The target was a bacterial transcriptional regulator of the PadR family, with this sequence: MERNQGNLLQGTLDLLILKAIGDGEFHGLGIARRVEQITGDTFKVRPGSLFPALHRMEEAGWLKSFWGASENNRRAKYYRRTKAGERQLGVETEQWTTISRAIGHALKTT

The starting design was a 70-residue minibinder of three helices: QPEIEEEELSEDERNEADEEAYEELYKRNVARGKAAGLSKAEIRAVAYDNSEEETHEALQRAFRRVIARR

Structure prediction before any mutation:
Amino acid sequence: MERNQGNLLQGTLDLLILKAIGDGEFHGLGIARRVEQITGDTFKVRPGSLFPALHRMEEAGWLKSFWGASENNRRAKYYRRTKAGERQLGVETEQWTTISRAIGHALKTT
Amino acid sequence: QPEIEEEELSEDERNEADEEAYEELYKRNVARGKAAGLSKAEIRAVAYDNSEEETHEALQRAFRRVIARR
Repeated sequence: MERNQGNLLQGTLDLLILKAIGDGEFHGLGIARRVEQITGDTFKVRPGSLFPALHRMEEAGWLKSFWGASENNRRAKYYRRTKAGERQLGVETEQWTTISRAIGHALKTT
Repeated sequence: QPEIEEEELSEDERNEADEEAYEELYKRNVARGKAAGLSKAEIRAVAYDNSEEETHEALQRAFRRVIARR
């Protein structure tokens, strides 16, 4: 059972989504673009990964959604980060800082 | 019915269709899990597992709706 790797992958995307949204409001395409931008195009965000994550994160209370108009006056669902989402970003950031530091230490052991 | 290709949609149309399709799949999976008596954790573990066929069908329905609203 590889649920730990699945959770790690979800946690990585969740972290990036929370960071990408920040204090703003973005629709799905906008969130994907910002994640790619802030990671220097290292991560390609596909709809099949993005939208399930957005819905799961809204269910968890980390995001809220609302309908609005896009630049081309079509309706789009926008997302904003909640206070719970802000706290979750802090949790996720500390977890990755710890992991990154540990791995960095291990790789420098000679 | 003729299938609609992704390239026939603008980016805004595709964003709207993707949102609708994945919301439909998510809601259906959550409802199905609740009806089966799964816990919240169990539902979360499977709510995002969609077959390629289910995803394709949901996208096709969403593409048609978006085009109909042109």

Let's begin with the site. The target offered a largely nonpolar patch made of L29, P47, G48, F51 and P52, with H55 alongside. Around it lay the basic residues R33, R56, R74, R75 and K77, and the acidic E71. The binder met this surface mainly with its first helix, which was rich in acids, and with Y48 from a loop.

Every structure and every change in binding described here was computed, and none was measured at the bench. Swaps were always in the binder, and each mutant was built on and compared with the best design so far, which I'll call the working design.

## E13T, N15G and E16R

The first mutant combined E13T, N15G and E16R in helix 1, and it underperformed badly in silico. Binder E13 had rested against target R74, E16 had formed a salt bridge with that arginine, and N15 had hydrogen-bonded to the backbone of target L29. The mutant could not be placed reliably on the target, so we have no new contacts to read. Plausibly, the new arginine repelled target R74 while glycine loosened the helix.

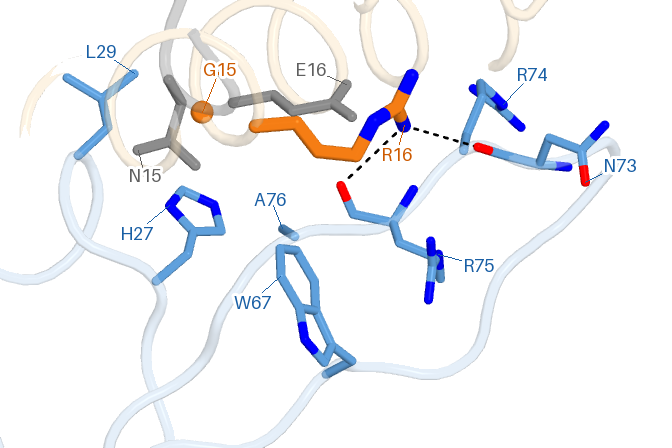
N15G and E16R near target L29 and R74, with old side chains in gray, new ones in orange and target residues in blue. Throughout, dashed lines are the polar contacts of just the one model drawn; the text goes by what most predictions agree on, which may be fewer bonds.

## D18Y and Y48F

Pairing D18Y in helix 1 with Y48F in the loop was predicted to be advantageous. Binder D18 had lain against target P47 and F51, and tyrosine kept both while reaching target L29. Binder F48 retained the contacts with target P52 and R56 and added H55.

An aromatic ring probably suited that nonpolar patch better than a carboxylate, which is costly to shield from water, although the credit cannot be divided between the swaps. Both went into the working design.

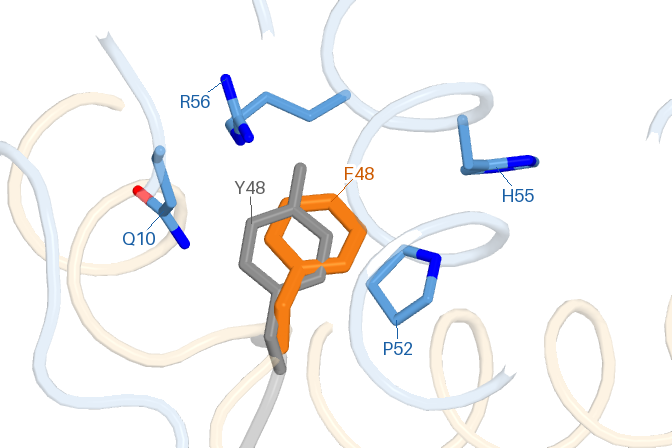
Y48F beside target P52, H55 and R56.

## E19F and Y22M

With E19F and Y22M, both in helix 1, the binder underperformed in silico. Phenylalanine at 19 stayed against target F51 and K77 and reached W67, but lost glutamate's hydrogen bond to target Y79. Binder Y22 had covered target P47, G48, F51 and P52, whereas methionine touched only F51. A flexible chain may have been a poor substitute for a broad ring on that surface.

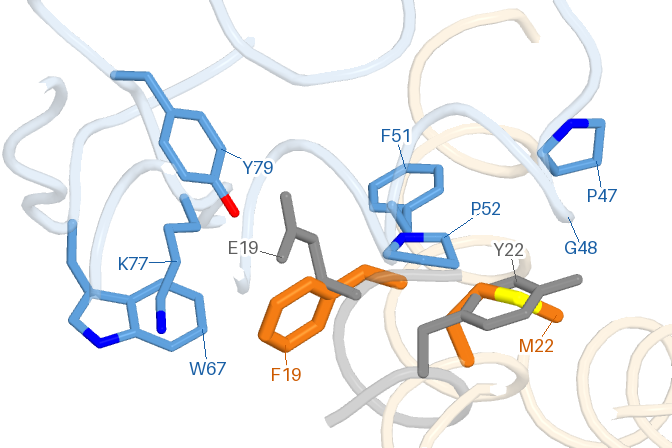
E19F and Y22M among target P47, F51, P52, W67 and Y79.

## E13Q, E16K and E19Q

The helix 1 swaps E13Q, E16K and E19Q were together predicted to be damaging. In the working design, binder E13 had formed a salt bridge with target R74, and E16 with target R74 and R75. Neither replacement held a lasting contact. The binder sat differently, with Q19 leaving target F51, K77 and Y79 and merely grazing G48 and P52. Removing three acids and adding a base probably spoiled the charge match with the site's basic edge.

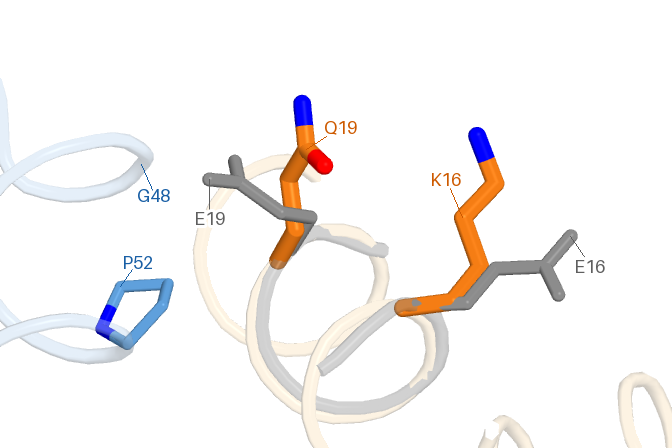
E19Q and E16K with target G48 and P52, the earlier binder superimposed on the mutant's pose.

## D12L and Y18V

Next came D12L and Y18V in helix 1, a mutant that underperformed in silico. Binder D12 had hydrogen-bonded to target S70 and the backbone of E71. Leucine, whose side chain cannot make such bonds, only brushed target H27. Valine at 18 kept target P47 and F51 but no longer reached L29. Either the lost polar contacts or the shorter reach could have been responsible.

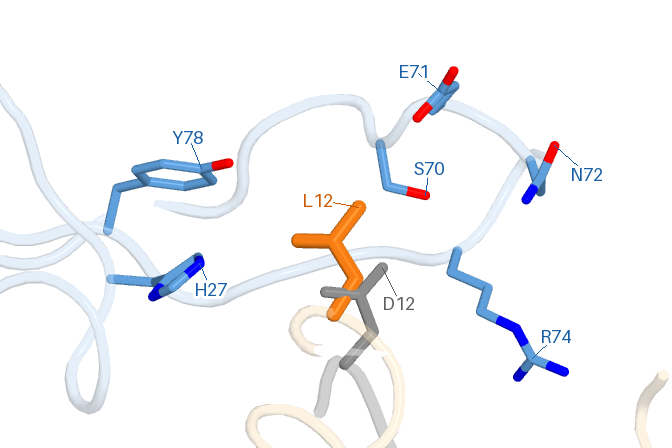
D12L near target H27, S70 and E71.

## N15S and E16Q

The helix 1 neighbours N15S and E16Q were predicted to be tolerated, leaving the result about level. Serine preserved asparagine's contacts with target H27 and L29, including the backbone hydrogen bond to L29, and also bonded to the backbone of target G28. Glutamine gave up the salt bridges to target R74 and R75 but found target W67 and the backbone of K77. The new contacts may have offset the lost ones, and the working design stayed as it was.

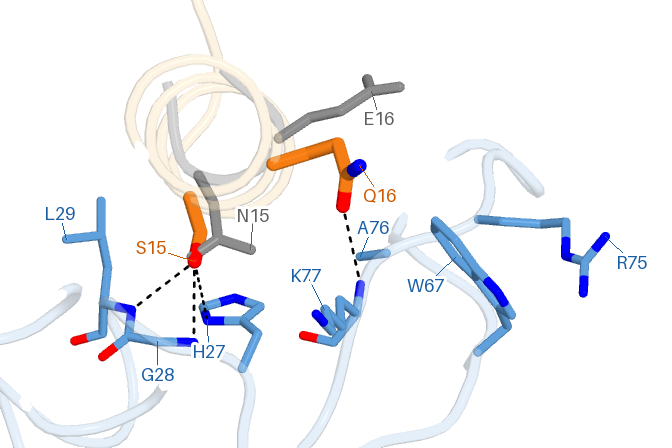
N15S and E16Q with target G28, L29, W67 and K77.

## E19D, E23L and F48Y

This mutant carried E19D and E23L in helix 1 and the loop reversion F48Y, and it underperformed in silico. Aspartate at 19 kept the hydrogen bond to target Y79 and gained a salt bridge with target K77. Position 23 remained marginal, and tyrosine at 48 added a hydrogen bond to the backbone of target R56.

These local contacts do not explain the result. Elsewhere, binder Y26 lost its packing against target H55 and E59, which may have contributed.

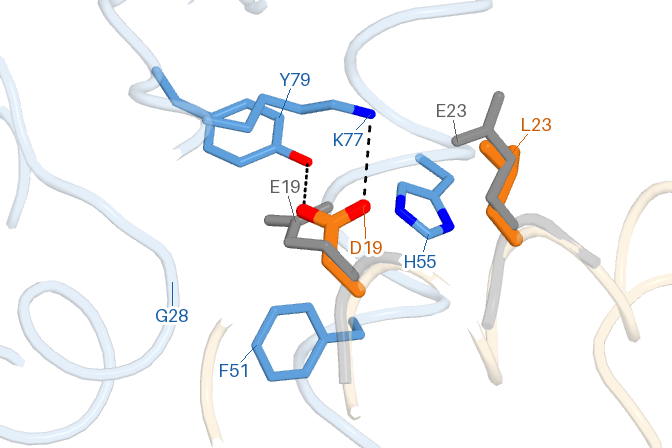
E19D and E23L near target F51, H55, K77 and Y79.

## E5P, Y26R and K40E

Combining E5P in the opening loop, Y26R in helix 1 and K40E in helix 2 gave a mutant that outperformed the working design in silico. Binder Y26 had leaned on target H55 and E59 and hydrogen-bonded to the latter, yet arginine found no stable partner. Positions 5 and 40 had no lasting target contact before or after.

The contacts offer no clear reason for the gain, and an effect on the binder's own fold or charge is only a possibility. All three swaps were carried forward.

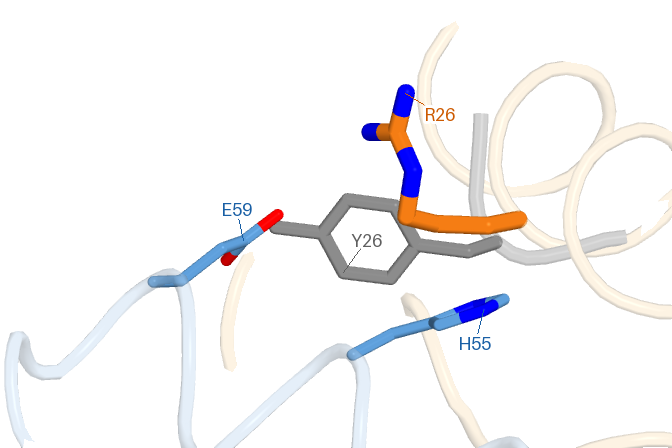
Y26R with target H55 and E59.

## D12H, Y18V and E19Y

Taken together, D12H, Y18V and E19Y in helix 1 were predicted to be damaging. Histidine at 12 lost the hydrogen bond to the backbone of target E71 and only skimmed target H27. Valine at 18 again fell short of target L29. Tyrosine at 19 touched target W67 and hydrogen-bonded to target K77 in place of Y79. Binder E13 also lost its salt bridge to target R74, so several losses may have added up.

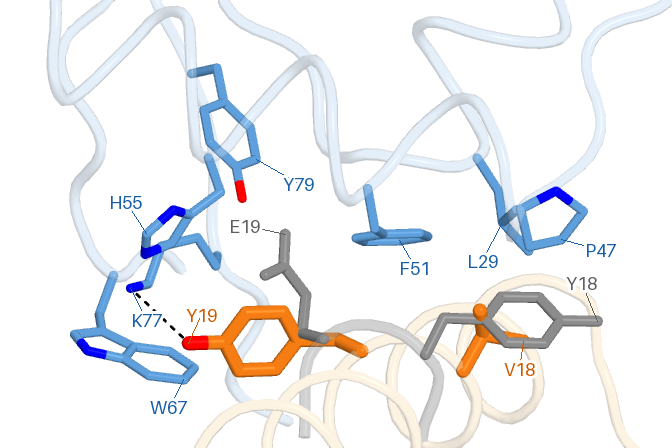
E19Y and Y18V among target L29, F51, W67, K77 and Y79.

## D12R

The single helix 1 swap D12R underperformed by a wide margin in silico. Binder D12 had sat close to the like charge of target E71, and arginine turned that pairing into a salt bridge. However, the hydrogen bond to the E71 backbone disappeared, as did the packing of binder E13 against target R74.

Perhaps this spot needed a short hydrogen-bond acceptor, or perhaps the wider basic surface disfavoured another positive charge. Matching the nearest charge was evidently too narrow a guide.

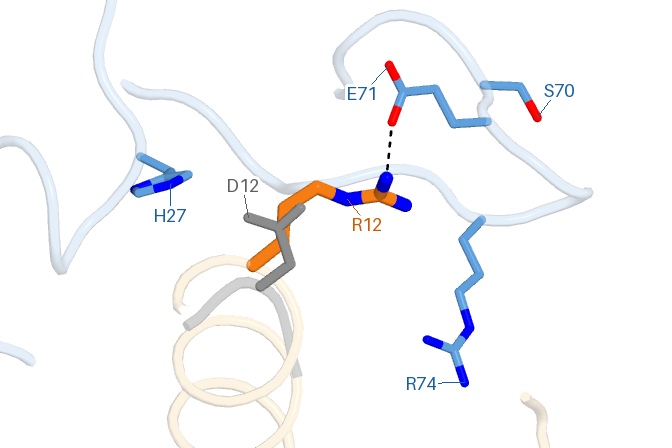
D12R beside target S70, E71 and R74.

## E11K, Y18D and R69M

E11K and Y18D in helix 1, with R69M in helix 3, were predicted to be severely damaging, and no dependable bound arrangement emerged. Binder E11 had formed a salt bridge with target R33, Y18 had covered target L29, P47 and F51, and R69 had sat near the like charge of target R74.

Lysine would be expected to repel target R33, and aspartate returned a charge to the nonpolar patch. Since the starting design had docked with D18, that reversion alone probably did not account for the collapse.

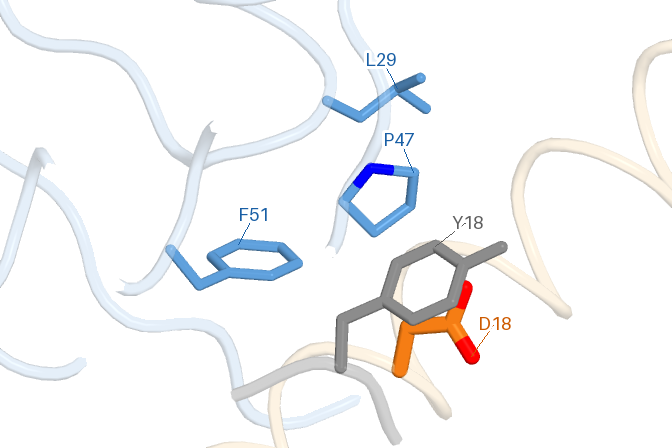
Y18D with target L29, P47 and F51.

## Y18I, E19Q and F48I

The mutant bearing Y18I and E19Q in helix 1 and F48I in the loop underperformed in silico. Isoleucine at 18 touched the same target residues as tyrosine, L29 included. Glutamine at 19 stayed on target F51 and K77 but lost Y79, and isoleucine at 48 kept target P52 but lost H55. Reaching target L29 was thus no guarantee, and flat rings may have covered this surface better than branched chains.

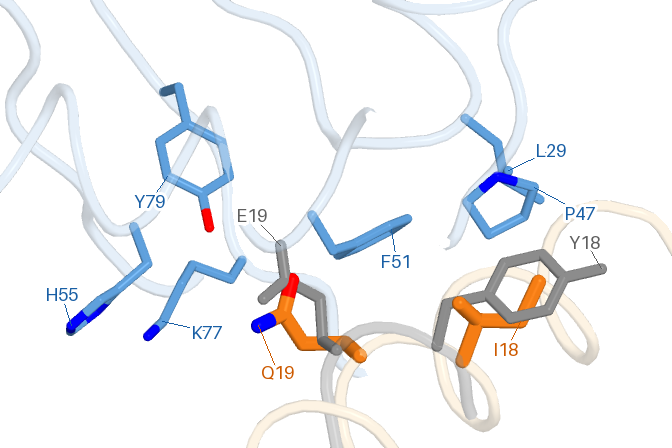
E19Q and Y18I near target L29, F51, K77 and Y79.

## E19P, F48Y and T55I

Here the swaps were E19P in helix 1, F48Y in the loop and T55I in helix 3, and the predicted damage was large. Proline at 19 touched target F51, W67 and K77 but lost the hydrogen bond to Y79. Tyrosine at 48 left target P52 and met target E59, keeping H55, while position 55 made no regular contact either way.

Binder Y22 also came away from target P47 and G48. Proline lacks the backbone hydrogen that a helix relies on, so I suspect it distorted the main binding helix.

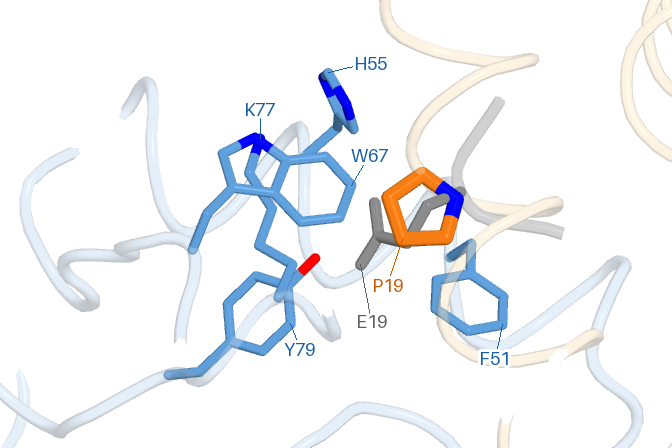
E19P among target F51, W67, K77 and Y79.

## L59E

On its own, L59E in helix 3 outperformed the working design in silico. The leucine had made no persistent target contact, and the glutamate only grazed target P47, which explains little. Extra negative charge may have suited the basic surroundings of the site, or the swap may have adjusted how the helices sat together. It joined the working design.

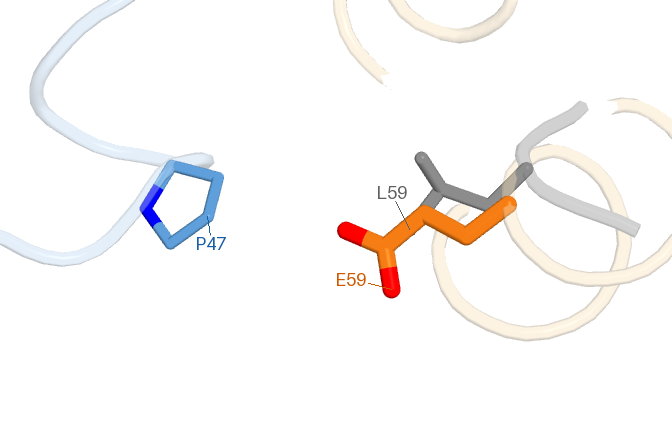
The binder's L59E near target P47.

## Y18V and Y22L

Replacing two helix 1 tyrosines through Y18V and Y22L was predicted to be damaging. Valine at 18 once more lost target L29. Binder Y22 had lain across target P47, G48 and F51 and hydrogen-bonded to the G48 backbone, while leucine retained only F51. The smaller side chains probably left the central patch less well covered, despite a new salt bridge between binder E52 and target R46.

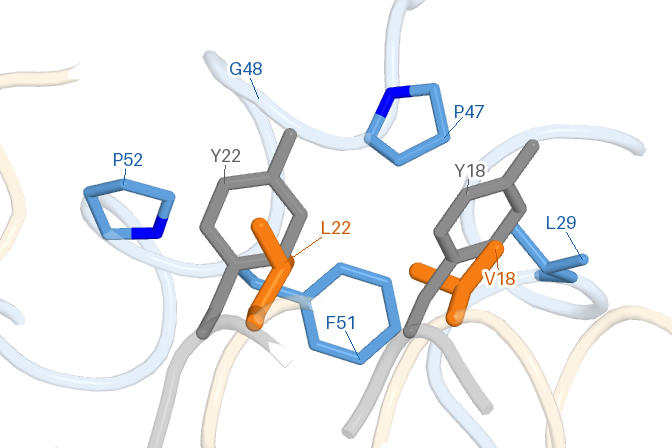
Y22L and Y18V with target L29, P47, G48 and F51.

## E11Q and N15T

The helix 1 pair E11Q and N15T underperformed heavily in silico. Glutamine at 11 lost the salt bridge to target R33 and the contact with L29, resting on target H27 instead. Threonine at 15 still touched target H27 and L29 but lost the hydrogen bonds to the G28 and L29 backbone. Serine had made those bonds, so threonine's extra methyl group may have interfered, though the missing salt bridge could have mattered as much.

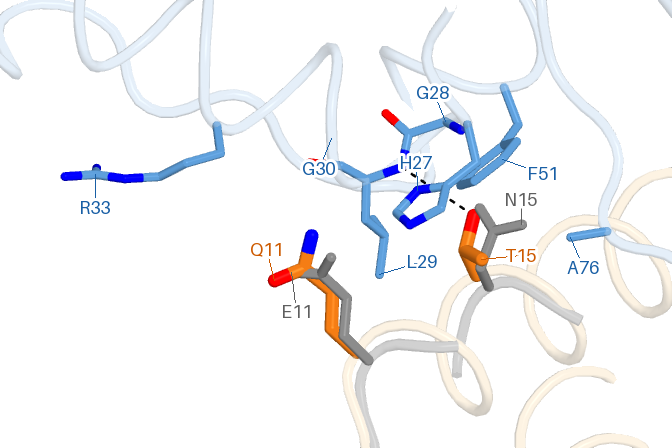
N15T and E11Q near target H27, G28, L29 and R33.

## The design and the site

The best design overall was the one reached with L59E, which also carried E5P, D18Y, Y26R, K40E and Y48F. It far outperformed the starting design in silico, and its interface was predicted with confidence.

Its sequence was: QPEIPEEELSEDERNEAYEEAYEELRKRNVARGKAAGLSEAEIRAVAFDNSEEETHEAEQRAFRRVIARR

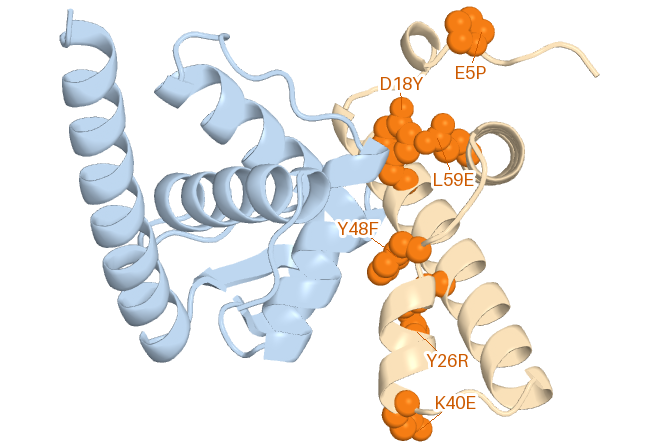
The whole final complex, with the target in pale blue, the binder in pale orange and side chains that differ from the start as orange spheres.

So what did this target want from a binder? At the centre, the predictions favoured aromatic rings: binder Y18 over target L29, P47 and F51, binder Y22 over target P47, G48 and F51, and binder F48 against target P52 and H55. Around them they favoured acids, with binder E11 facing target R33, binder E13 and E16 facing target R74, and binder D12 bonding to the backbone of target E71.

Binder position 15 appeared to need a small polar side chain able to bond to the backbone of target G28 and L29. Asparagine served, as did serine when paired with glutamine at 16. Glutamate remained the preferred residue at binder position 19, against target F51 and K77, and it was also favoured over leucine at binder position 59, on the fringe.

The predictions argued against positive charge at binder positions 11, 12 and 16, smaller nonaromatic side chains at 18, 22 and 48, and glycine or proline within the binding helix. Of those warnings, only arginine at 12 was tested alone, and the rest were inferred from swaps made in combination.